Engineer: The target is CST complex subunit TEN1 from Schistosoma, possibly one domain of it: MPRNAEVHICHGKYLVAGICKNRKFRLVGLQEQLSKEGHTPYLHDTSDLYEVTEIKVNEEVVHQCKVTDFQFGGDGELDPLCKIIVDKVNTAY

The starting antibody Fv, numbered sequentially along each chain, is: VH: EVQLVESGGGLVQPGGSLRLSCAASEITFGKYYDRWVRQAPGKGLEWVSDIYGKHLKYYADSVKGRFSISRDNSKNTMYLQMSDLRAEDTAVYYCARYEFSEFEENDVWGQGTTVTVSS VL: DIQMTQSPASLSASVGDRVTISCQASQDINDYLNWYQHKPGRAPKLLIFDADSLETGVPSRFSGSGSGTHFTLTISSLQPEDIATYYCLQDHNYPYTFGGGTKVEIK

A model of the two together, with the target as the first chain:
Amino acid sequence: MPRNAEVHICHGKYLVAGICKNRKFRLVGLQEQLSKEGHTPYLHDTSDLYEVTEIKVNEEVVHQCKVTDFQFGGDGELDPLCKIIVDKVNTAY
Amino acid sequence: EVQLVESGGGLVQPGGSLRLSCAASEITFGKYYDRWVRQAPGKGLEWVSDIYGKHLKYYADSVKGRFSISRDNSKNTMYLQMSDLRAEDTAVYYCARYEFSEFEENDVWGQGTTVTVSS
Amino acid sequence: DIQMTQSPASLSASVGDRVTISCQASQDINDYLNWYQHKPGRAPKLLIFDADSLETGVPSRFSGSGSGTHFTLTISSLQPEDIATYYCLQDHNYPYTFGGGTKVEIK
Repeated sequence: MPRNAEVHICHGKYLVAGICKNRKFRLVGLQEQLSKEGHTPYLHDTSDLYEVTEIKVNEEVVHQCKVTDFQFGGDGELDPLCKIIVDKVNTAY
Repeated sequence: EVQLVESGGGLVQPGGSLRLSCAASEITFGKYYDRWVRQAPGKGLEWVSDIYGKHLKYYADSVKGRFSISRDNSKNTMYLQMSDLRAEDTAVYYCARYEFSEFEENDVWGQGTTVTVSS
Repeated sequence: DIQMTQSPASLSASVGDRVTISCQASQDINDYLNWYQHKPGRAPKLLIFDADSLETGVPSRFSGSGSGTHFTLTISSLQPEDIATYYCLQDHNYPYTFGGGTKVEIK
């Protein structure tokens, strides 16, 4: 299993409590867990995505979800979505 | 409110090493980055390094490969290990804790510790 | 790396004047722009995050605006305690970068 994948996390604006902004803080737990596994995460904000996060490895989308599906903050260790995405990244090669 | 106190600054020769410490007065539960920012004499502020959790670490290009940020949660203390120090690393080094929630951000800063790199 | 260019480098104004400081990013940083106040002998102080959100406890005479590549900090009525150097910081992408600063003085 190759480690040290370059993982591209693409995200856009989302709506929470009547506020629509592109805030990166829901994605820090995923980044921590990917880094723990030896991968290199890169964030890309874009106007092409609304409420959606795409996780790409080798130009392929390996997972797609709502940004609000992530737990806010934390290290991602107990976030089931982070575990799913790490597993998908580890098997993307 | 958490308070941050830096220590470990001093005079060091080029090529030398120092470890800076940033002690927090209380545990922050929640979401935050710990951060180093420096200011060389007569210059502006320069971001140096961030750490989130244990593994998510970032460095300015000018210090990458020479500086290492770390955190010891049992001592509620963050560190900056500096190696291969150069004259241009001479600065006041501030630590900061950048706290965030879904819609709010704030930070707290230490008062700084001075590093002088001189022969 | 994203370069941040502040202007002016320094300014001098009278108490009560409206002061505007600008910050230009070398690429689109959306709203990821913070403003800091730094007084000699003191730690920097966060004034504004996300381009236009006022930090708790910061006087309402401070405001921020802008998006993309051009941002401004405005002090609607300059007070003597506002003597400081002001910095923008982009936190869009690592490495984070400060602008060069704007030194504000009272005439």

What is the site like?

Analyst: Every structure here is computed, and each effect on binding is judged from how a prediction rates the interface, with nothing measured. The heavy chain covers a hydrophobic surface that includes target Phe25, Val28 and Phe72, and reaches Glu32 on a helix and Val16 and Ile19 in a loop. The light chain faces the charged target residues Lys21, Arg23, Lys24 and Asp45.

Engineer: What happens with phenylalanine in place of heavy-chain Tyr33 and isoleucine in place of light-chain Tyr32?

Analyst: Tyr33 rests on target Phe25; Tyr32 touches target Lys24 and hydrogen-bonds to the Asn22 backbone. The design scores level with the start, which remains the working design. Phenylalanine contacts target Phe25 and Val28, and isoleucine meets Arg23. Nearby hydrogen bonds come and go, perhaps balancing out.

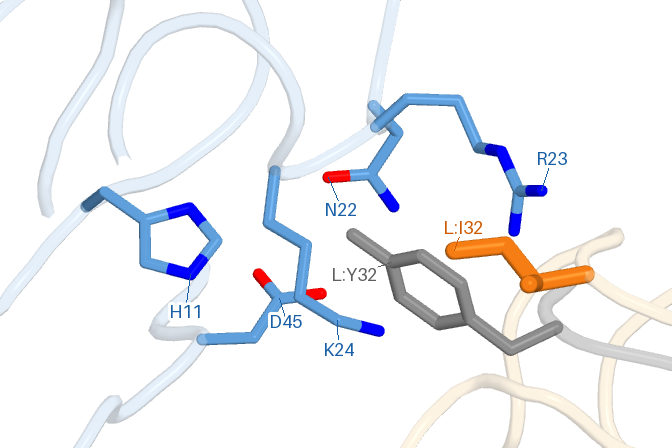
Isoleucine (orange) in place of light-chain Tyr32 (gray), with target residues including Asn22, Arg23 and Lys24 in blue. Here and below, any dashes link polar atoms that lie close in one sampled model; the description keeps to bonds found in a majority of the models.

Engineer: And arginine in place of heavy-chain His55, with threonine in place of light-chain Ser53?

Analyst: His55 hydrogen-bonds to target Glu32 and lies along Ser35 and Lys36; Ser53 grazes target Lys21. This pair scores below the working design. Arginine forms a salt bridge with Glu32, threonine remains peripheral, and heavy-chain Lys31 leaves target Phe72. An exposed charge pair may not repay the cost of immobilizing a flexible side chain.

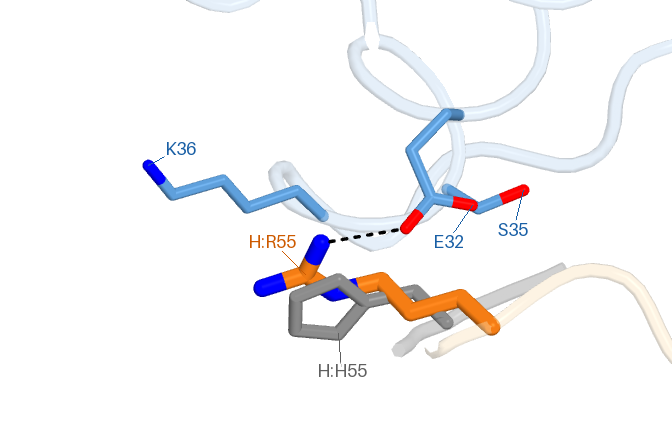
Arginine in place of heavy-chain His55, beside target Glu32, Ser35 and Lys36.

Engineer: Suppose that same arginine comes with asparagine in place of light-chain Tyr32.

Analyst: The original residues again contact target Glu32 and Lys24, respectively, and the result is far below the working design. Arginine makes the same bridge, but asparagine only brushes target Asp45. Since both designs share the arginine, losing the tyrosine probably explains the steeper drop.

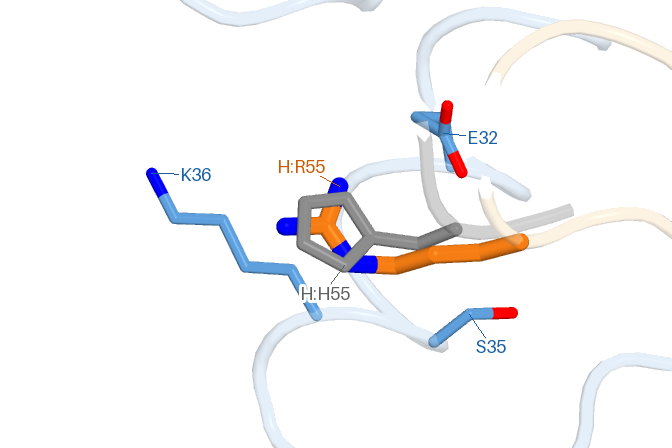
Target Glu32, Ser35 and Lys36 around arginine in place of heavy-chain His55.

Engineer: What about aspartate in place of heavy-chain Glu105, serine in place of light-chain Asn30 and tyrosine in place of light-chain His92?

Analyst: Glu105 pairs with target Arg23 and touches Phe25, while the other two hydrogen-bond to target Asp45. The design scores about the same and is set aside. Aspartate keeps the salt bridge, tyrosine leans on Asp45, and serine makes little contact. Both hydrogen bonds disappear, suggesting they are dispensable.

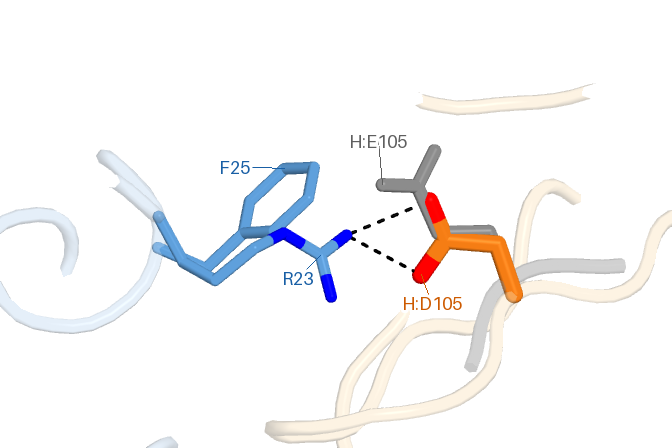
Aspartate in place of heavy-chain Glu105, near target Arg23 and Phe25.

Engineer: Take alanine in place of heavy-chain Gly53, tyrosine in place of heavy-chain Phe100 and glycine in place of light-chain Asp50.

Analyst: Gly53 skims target Glu32, Phe100 sits against target Phe25 and Phe72, and Asp50 forms salt bridges with target Lys21 and Arg23. Scoring above the start, this becomes the working design. Alanine now presses on Glu32, tyrosine keeps both aromatic partners, and glycine gives up the bridges. Added packing may outweigh those charge pairs, though no mutation can be credited alone.

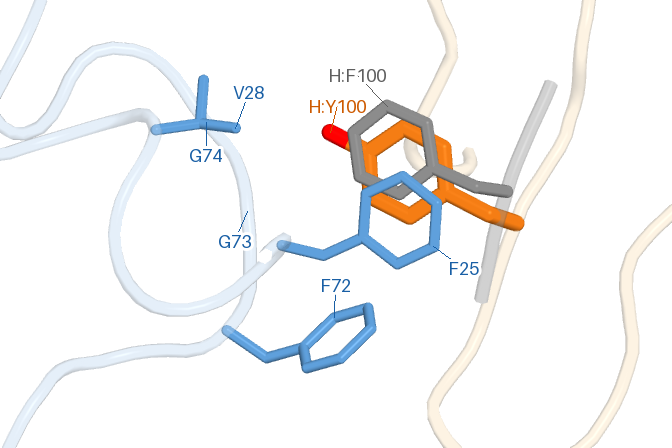
Tyrosine in place of heavy-chain Phe100, with target Phe25, Val28 and Phe72.

Engineer: How does isoleucine in place of heavy-chain Lys31 fare with tyrosine in place of heavy-chain Phe103?

Analyst: Lys31 lies on target Phe72 and Gly73; Phe103 spans target Val16, Ile19 and Lys21. The combination falls below the working design. Isoleucine preserves the lysine's contacts, but tyrosine retains only Val16. Its hydroxyl may suit that greasy patch poorly, although either mutation could be responsible.

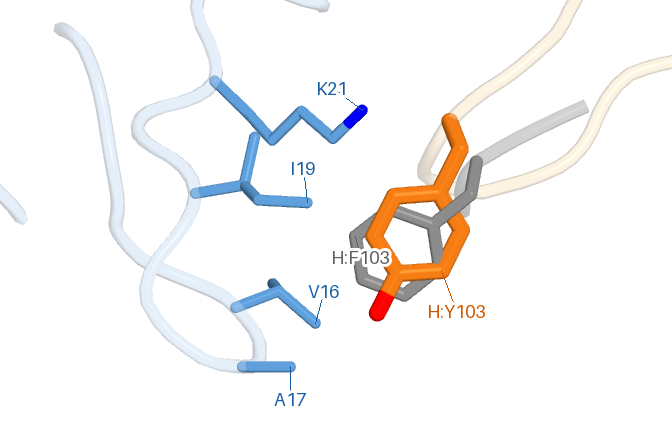
Tyrosine in place of heavy-chain Phe103, near target Val16, Ile19 and Lys21.

Engineer: What of asparagine in place of heavy-chain Tyr52 and arginine in place of light-chain Tyr96?

Analyst: Tyr52 covers target Val28, and Tyr96 just reaches target Lys24. This scores far below the working design, and the prediction cannot place the antibody reliably. New contacts are therefore unknown. Removing a ring from Val28 and bringing positive charge toward Lys24 are both plausible costs.

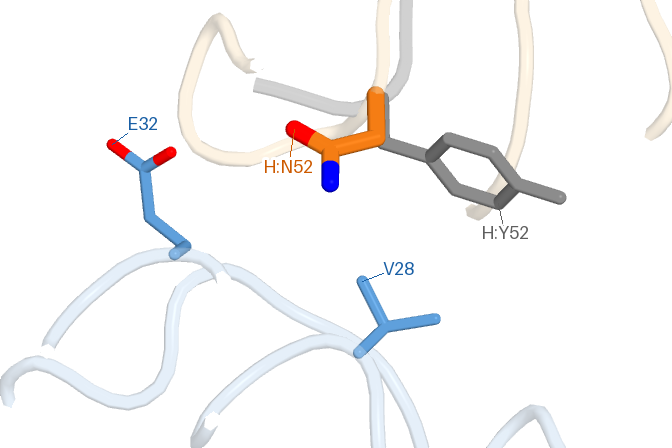
Asparagine in place of heavy-chain Tyr52, overlaid on the earlier design's pose beside target Val28 and Glu32.

Engineer: And histidine in place of heavy-chain Lys54, plus leucine in place of heavy-chain Phe103?

Analyst: Lys54 has marginal contact with target Glu32, while Phe103 meets target Val16, Ile19 and Lys21. It is roughly a tie, so the working design stays. Histidine's backbone hydrogen-bonds to Glu32. Leucine keeps only Val16, as tyrosine does, so that narrower contact alone probably doesn't explain the tyrosine design's decline.

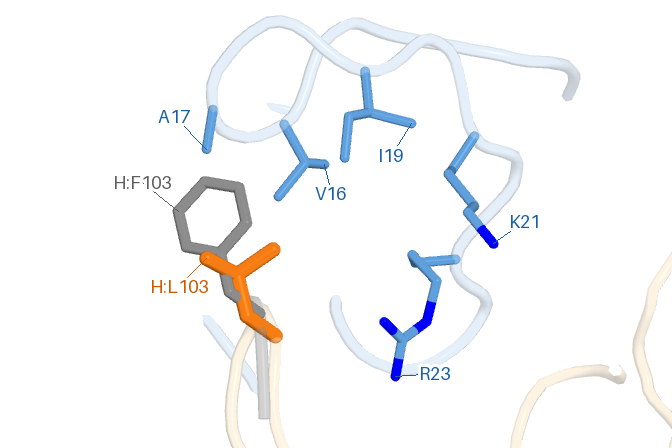
Leucine in place of heavy-chain Phe103, with target Val16, Ile19 and Lys21.

Engineer: Consider leucine in place of heavy-chain Glu105 and proline in place of heavy-chain Asp107.

Analyst: Glu105 bridges to target Arg23 and touches Phe25; Asp107 has no consistent target contact. The pair scores above the working design and is carried forward. Leucine keeps Phe25 without the bridge, and heavy-chain Tyr33 and Tyr52 close onto that ring too. A nonpolar neighbor may suit Phe25 better, though proline, still off the target, could help by shaping the loop.

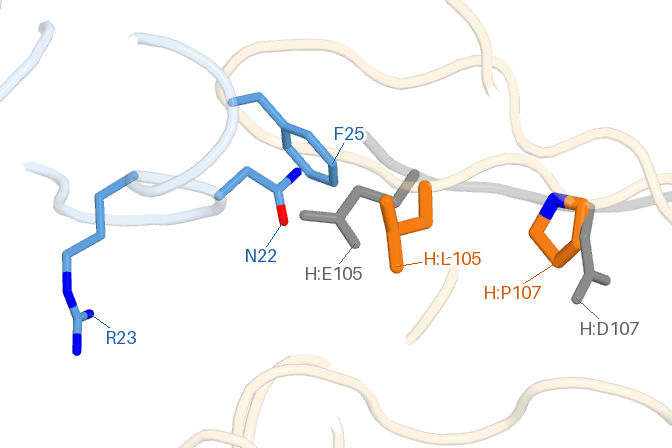
Leucine in place of heavy-chain Glu105 and proline in place of heavy-chain Asp107, with target Asn22, Arg23 and Phe25.

Engineer: What follows from isoleucine in place of heavy-chain Tyr33 and lysine in place of heavy-chain Leu56?

Analyst: Tyr33 contacts target Phe25. Leu56 rests against target Gln31 and Glu32, its backbone hydrogen-bonded to the latter. The design lands far below the working design, with no dependable arrangement of the complex. Lost aromatic packing or a charge crowded against the helix might be responsible.

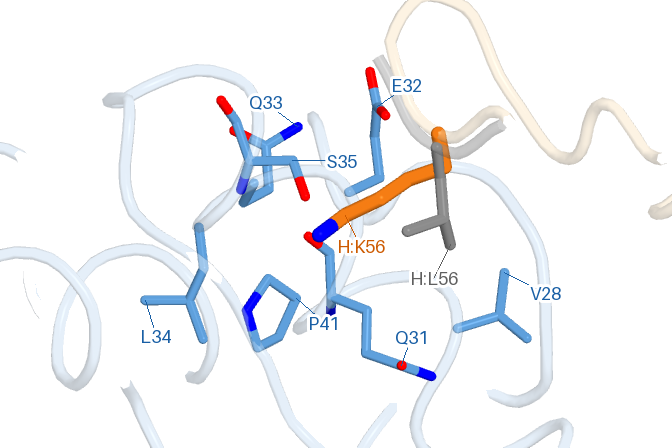
Lysine in place of heavy-chain Leu56, superimposed on the earlier design's pose near target Gln31 and Glu32.

Engineer: How about arginine in place of heavy-chain Tyr52 and glycine in place of light-chain Asp91?

Analyst: Tyr52 now covers target Phe25 and Val28; Asp91 holds target Lys24 by a salt bridge and a backbone hydrogen bond. Together the mutations score far below the working design. The antibody shifts, arginine scarcely reaches the hydrophobic pair, and glycine keeps only the backbone bond. Like the asparagine design, this suggests a need for the ring at heavy-chain 52, though neither isolates it.

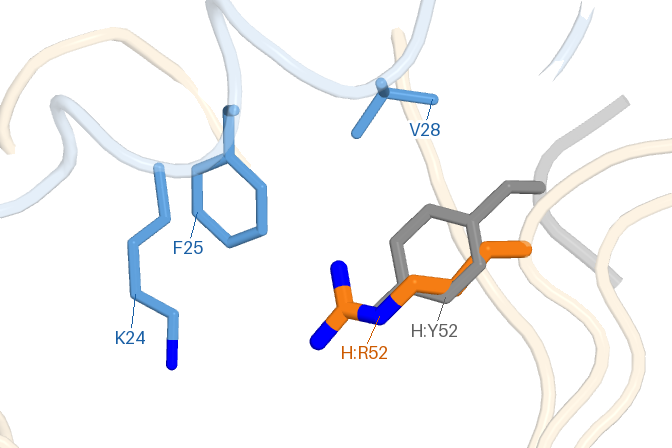
Arginine in place of heavy-chain Tyr52, near target Lys24, Phe25 and Val28.

Engineer: Now take arginine in place of heavy-chain Leu56, leucine in place of light-chain Tyr32 and histidine in place of light-chain Asp91.

Analyst: Leu56 adjoins target Gln31 and Glu32, Tyr32 engages target Arg23 and Asp45, and Asp91 pairs with target Lys24. This comes out far below the working design, its placement too uncertain for reading contacts. Both designs with positive charge at heavy-chain 56 behave this way, which casts suspicion on that charge without clearing the accompanying mutations.

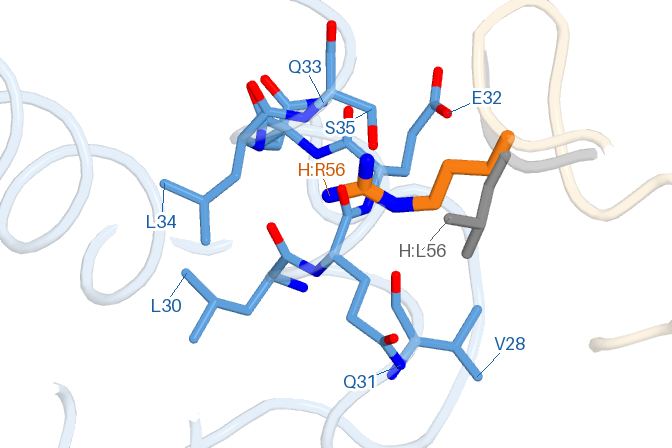
Arginine in place of heavy-chain Leu56, set on the earlier design's pose beside target Gln31, Glu32 and Ser35.

Engineer: What about tyrosine in place of heavy-chain His55 and glutamine in place of light-chain Glu55?

Analyst: His55 hydrogen-bonds to target Glu32 and touches Ser35 and Lys36; Glu55 makes no lasting target contact. The result scores above the working design and replaces it. Tyrosine keeps the packing and backbone bond but loses the side-chain bond, and glutamine stays off the target. Heavy-chain Ala53 gains target Asp75, and heavy-chain Lys54 adds a backbone bond to Glu32. The larger ring may seat this loop better, though glutamine could contribute indirectly.

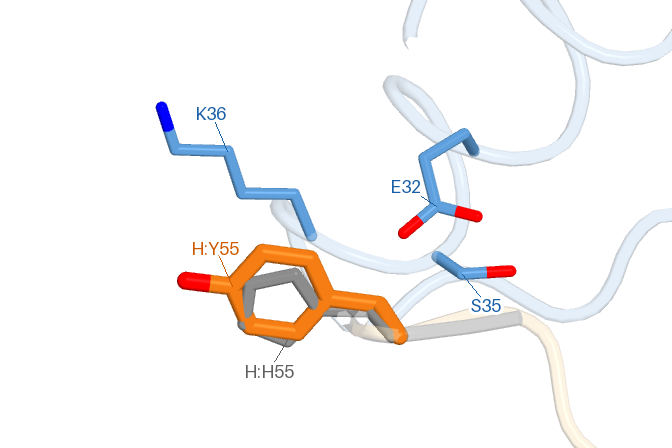
Tyrosine in place of heavy-chain His55, alongside target Glu32, Ser35 and Lys36.

Engineer: And lysine in place of heavy-chain Ser101, with aspartate in place of light-chain Tyr32?

Analyst: Ser101 makes a backbone hydrogen bond to target Asn22, while Tyr32 nestles among target Arg23, Lys24 and Asp45. These score far below the working design. Lysine preserves its bond, but aspartate disengages, and heavy-chain Glu102 and Phe103 lose target Val16. A short acid probably cannot fill the tyrosine's space and may be repelled by Asp45.

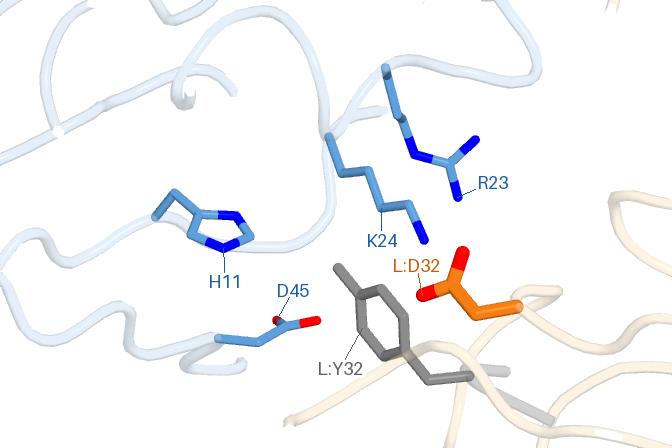
Aspartate in place of light-chain Tyr32, with target Arg23, Lys24 and Asp45.

Engineer: What happens with tyrosine in place of both light-chain Phe49 and light-chain Asp91?

Analyst: Phe49, in the framework, grazes target Asn22; Asp91 forms a salt bridge with target Lys24. The design scores on a par with the working design and isn't kept. Tyr49 stays marginal, while Tyr91 retains the backbone bond and lies against Lys24. Packing may substitute for the charge pair, something glycine cannot offer.

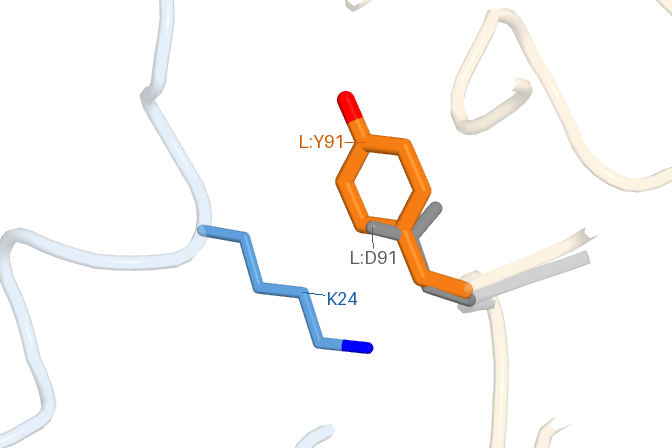
Tyrosine in place of light-chain Asp91, beside target Lys24.

Engineer: Suppose the heavy chain takes methionine in place of Tyr33, threonine in place of Ser101 and tyrosine in place of Leu105.

Analyst: Tyr33 and Leu105 flank target Phe25, and Ser101's backbone bonds to target Asn22. That scores below the working design. Methionine loses regular contact, threonine drops the bond, and Tyr105 keeps Phe25 while heavy-chain Tyr52 loses it. The cluster around Phe25 seems sensitive to shape as well as hydrophobicity.

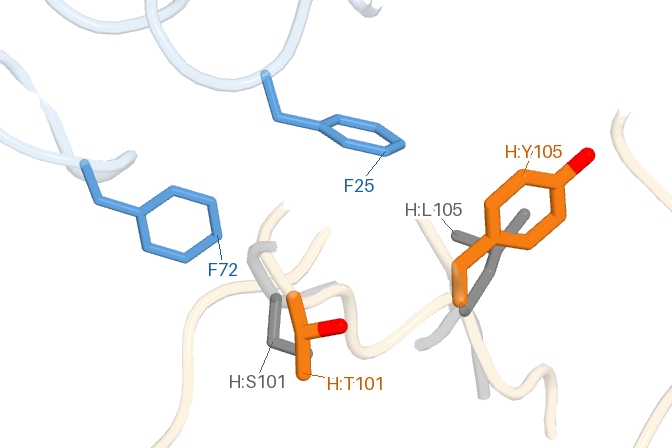
Threonine in place of heavy-chain Ser101 and tyrosine in place of heavy-chain Leu105, near target Phe25 and Phe72.

Engineer: How about histidine in place of heavy-chain Tyr100 and tyrosine in place of light-chain Asp31?

Analyst: Tyr100 contacts target Phe25, Phe72 and Gly73 and hydrogen-bonds to the Gly74 backbone; Asp31 pairs with target Arg23. The design falls far below the working design. Histidine keeps both rings but misses the glycines, and the new tyrosine trades the salt bridge for target Val16 and Lys21. A smaller, more polar ring at heavy-chain 100, the lost bridge, or both may account for it.

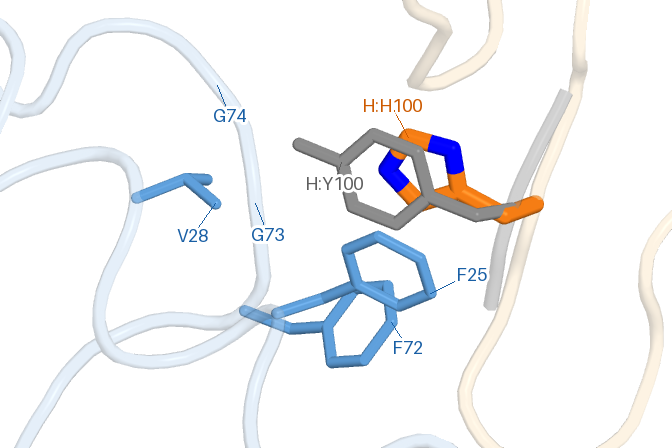
Histidine in place of heavy-chain Tyr100, with target Phe25, Phe72, Gly73 and Gly74.

Engineer: Which design is best overall?

Analyst: The one carrying heavy-chain Ala53, Tyr55, Tyr100, Leu105 and Pro107 with light-chain Gly50 and Gln55. It scores far above the start, with a confidently predicted interface: VH: EVQLVESGGGLVQPGGSLRLSCAASEITFGKYYDRWVRQAPGKGLEWVSDIYAKYLKYYADSVKGRFSISRDNSKNTMYLQMSDLRAEDTAVYYCARYEYSEFELNPVWGQGTTVTVSS VL: DIQMTQSPASLSASVGDRVTISCQASQDINDYLNWYQHKPGRAPKLLIFGADSLQTGVPSRFSGSGSGTHFTLTISSLQPEDIATYYCLQDHNYPYTFGGGTKVEIK

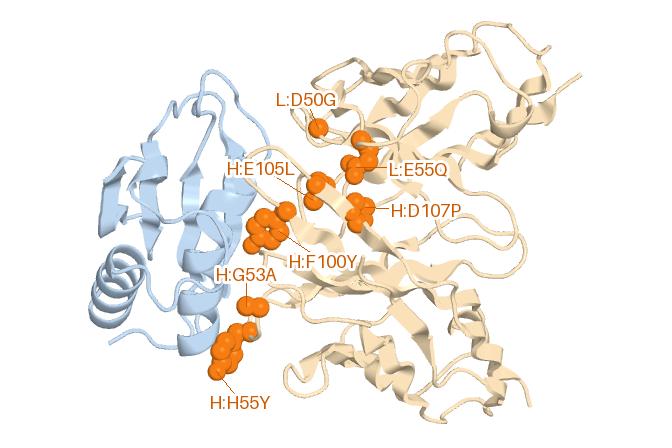
The final complex, with the target pale blue, the binder pale orange and side chains that differ from the start as orange spheres.

Engineer: So what does this target want from a binder?

Analyst: The predictions favor an aromatic and nonpolar cluster around target Phe25, Val28 and Phe72: rings at heavy-chain 33, 52 and 100, with leucine at 105. Along the helix bearing target Glu32, they favor heavy-chain Ala53, Tyr55 and Leu56, combining packing with backbone hydrogen bonds. Phenylalanine or leucine at heavy-chain 103 suits target Val16. Heavy-chain Glu102 pairs with target Arg26, though it is never varied.

On the charged side, the favored design has light-chain Tyr32 among target Arg23, Lys24 and Asp45, and light-chain Asp31 against Arg23. Light-chain 91 can meet Lys24 with aspartate or tyrosine.

The predictions argue against positive charge at heavy-chain 55 or 56, polar replacements for the ring at heavy-chain 52, and short polar residues at light-chain 32, where isoleucine is tolerated in one design. Because the mutations come in groups, these preferences are inferences. Overall, close packing appears to count for more here than accumulating salt bridges.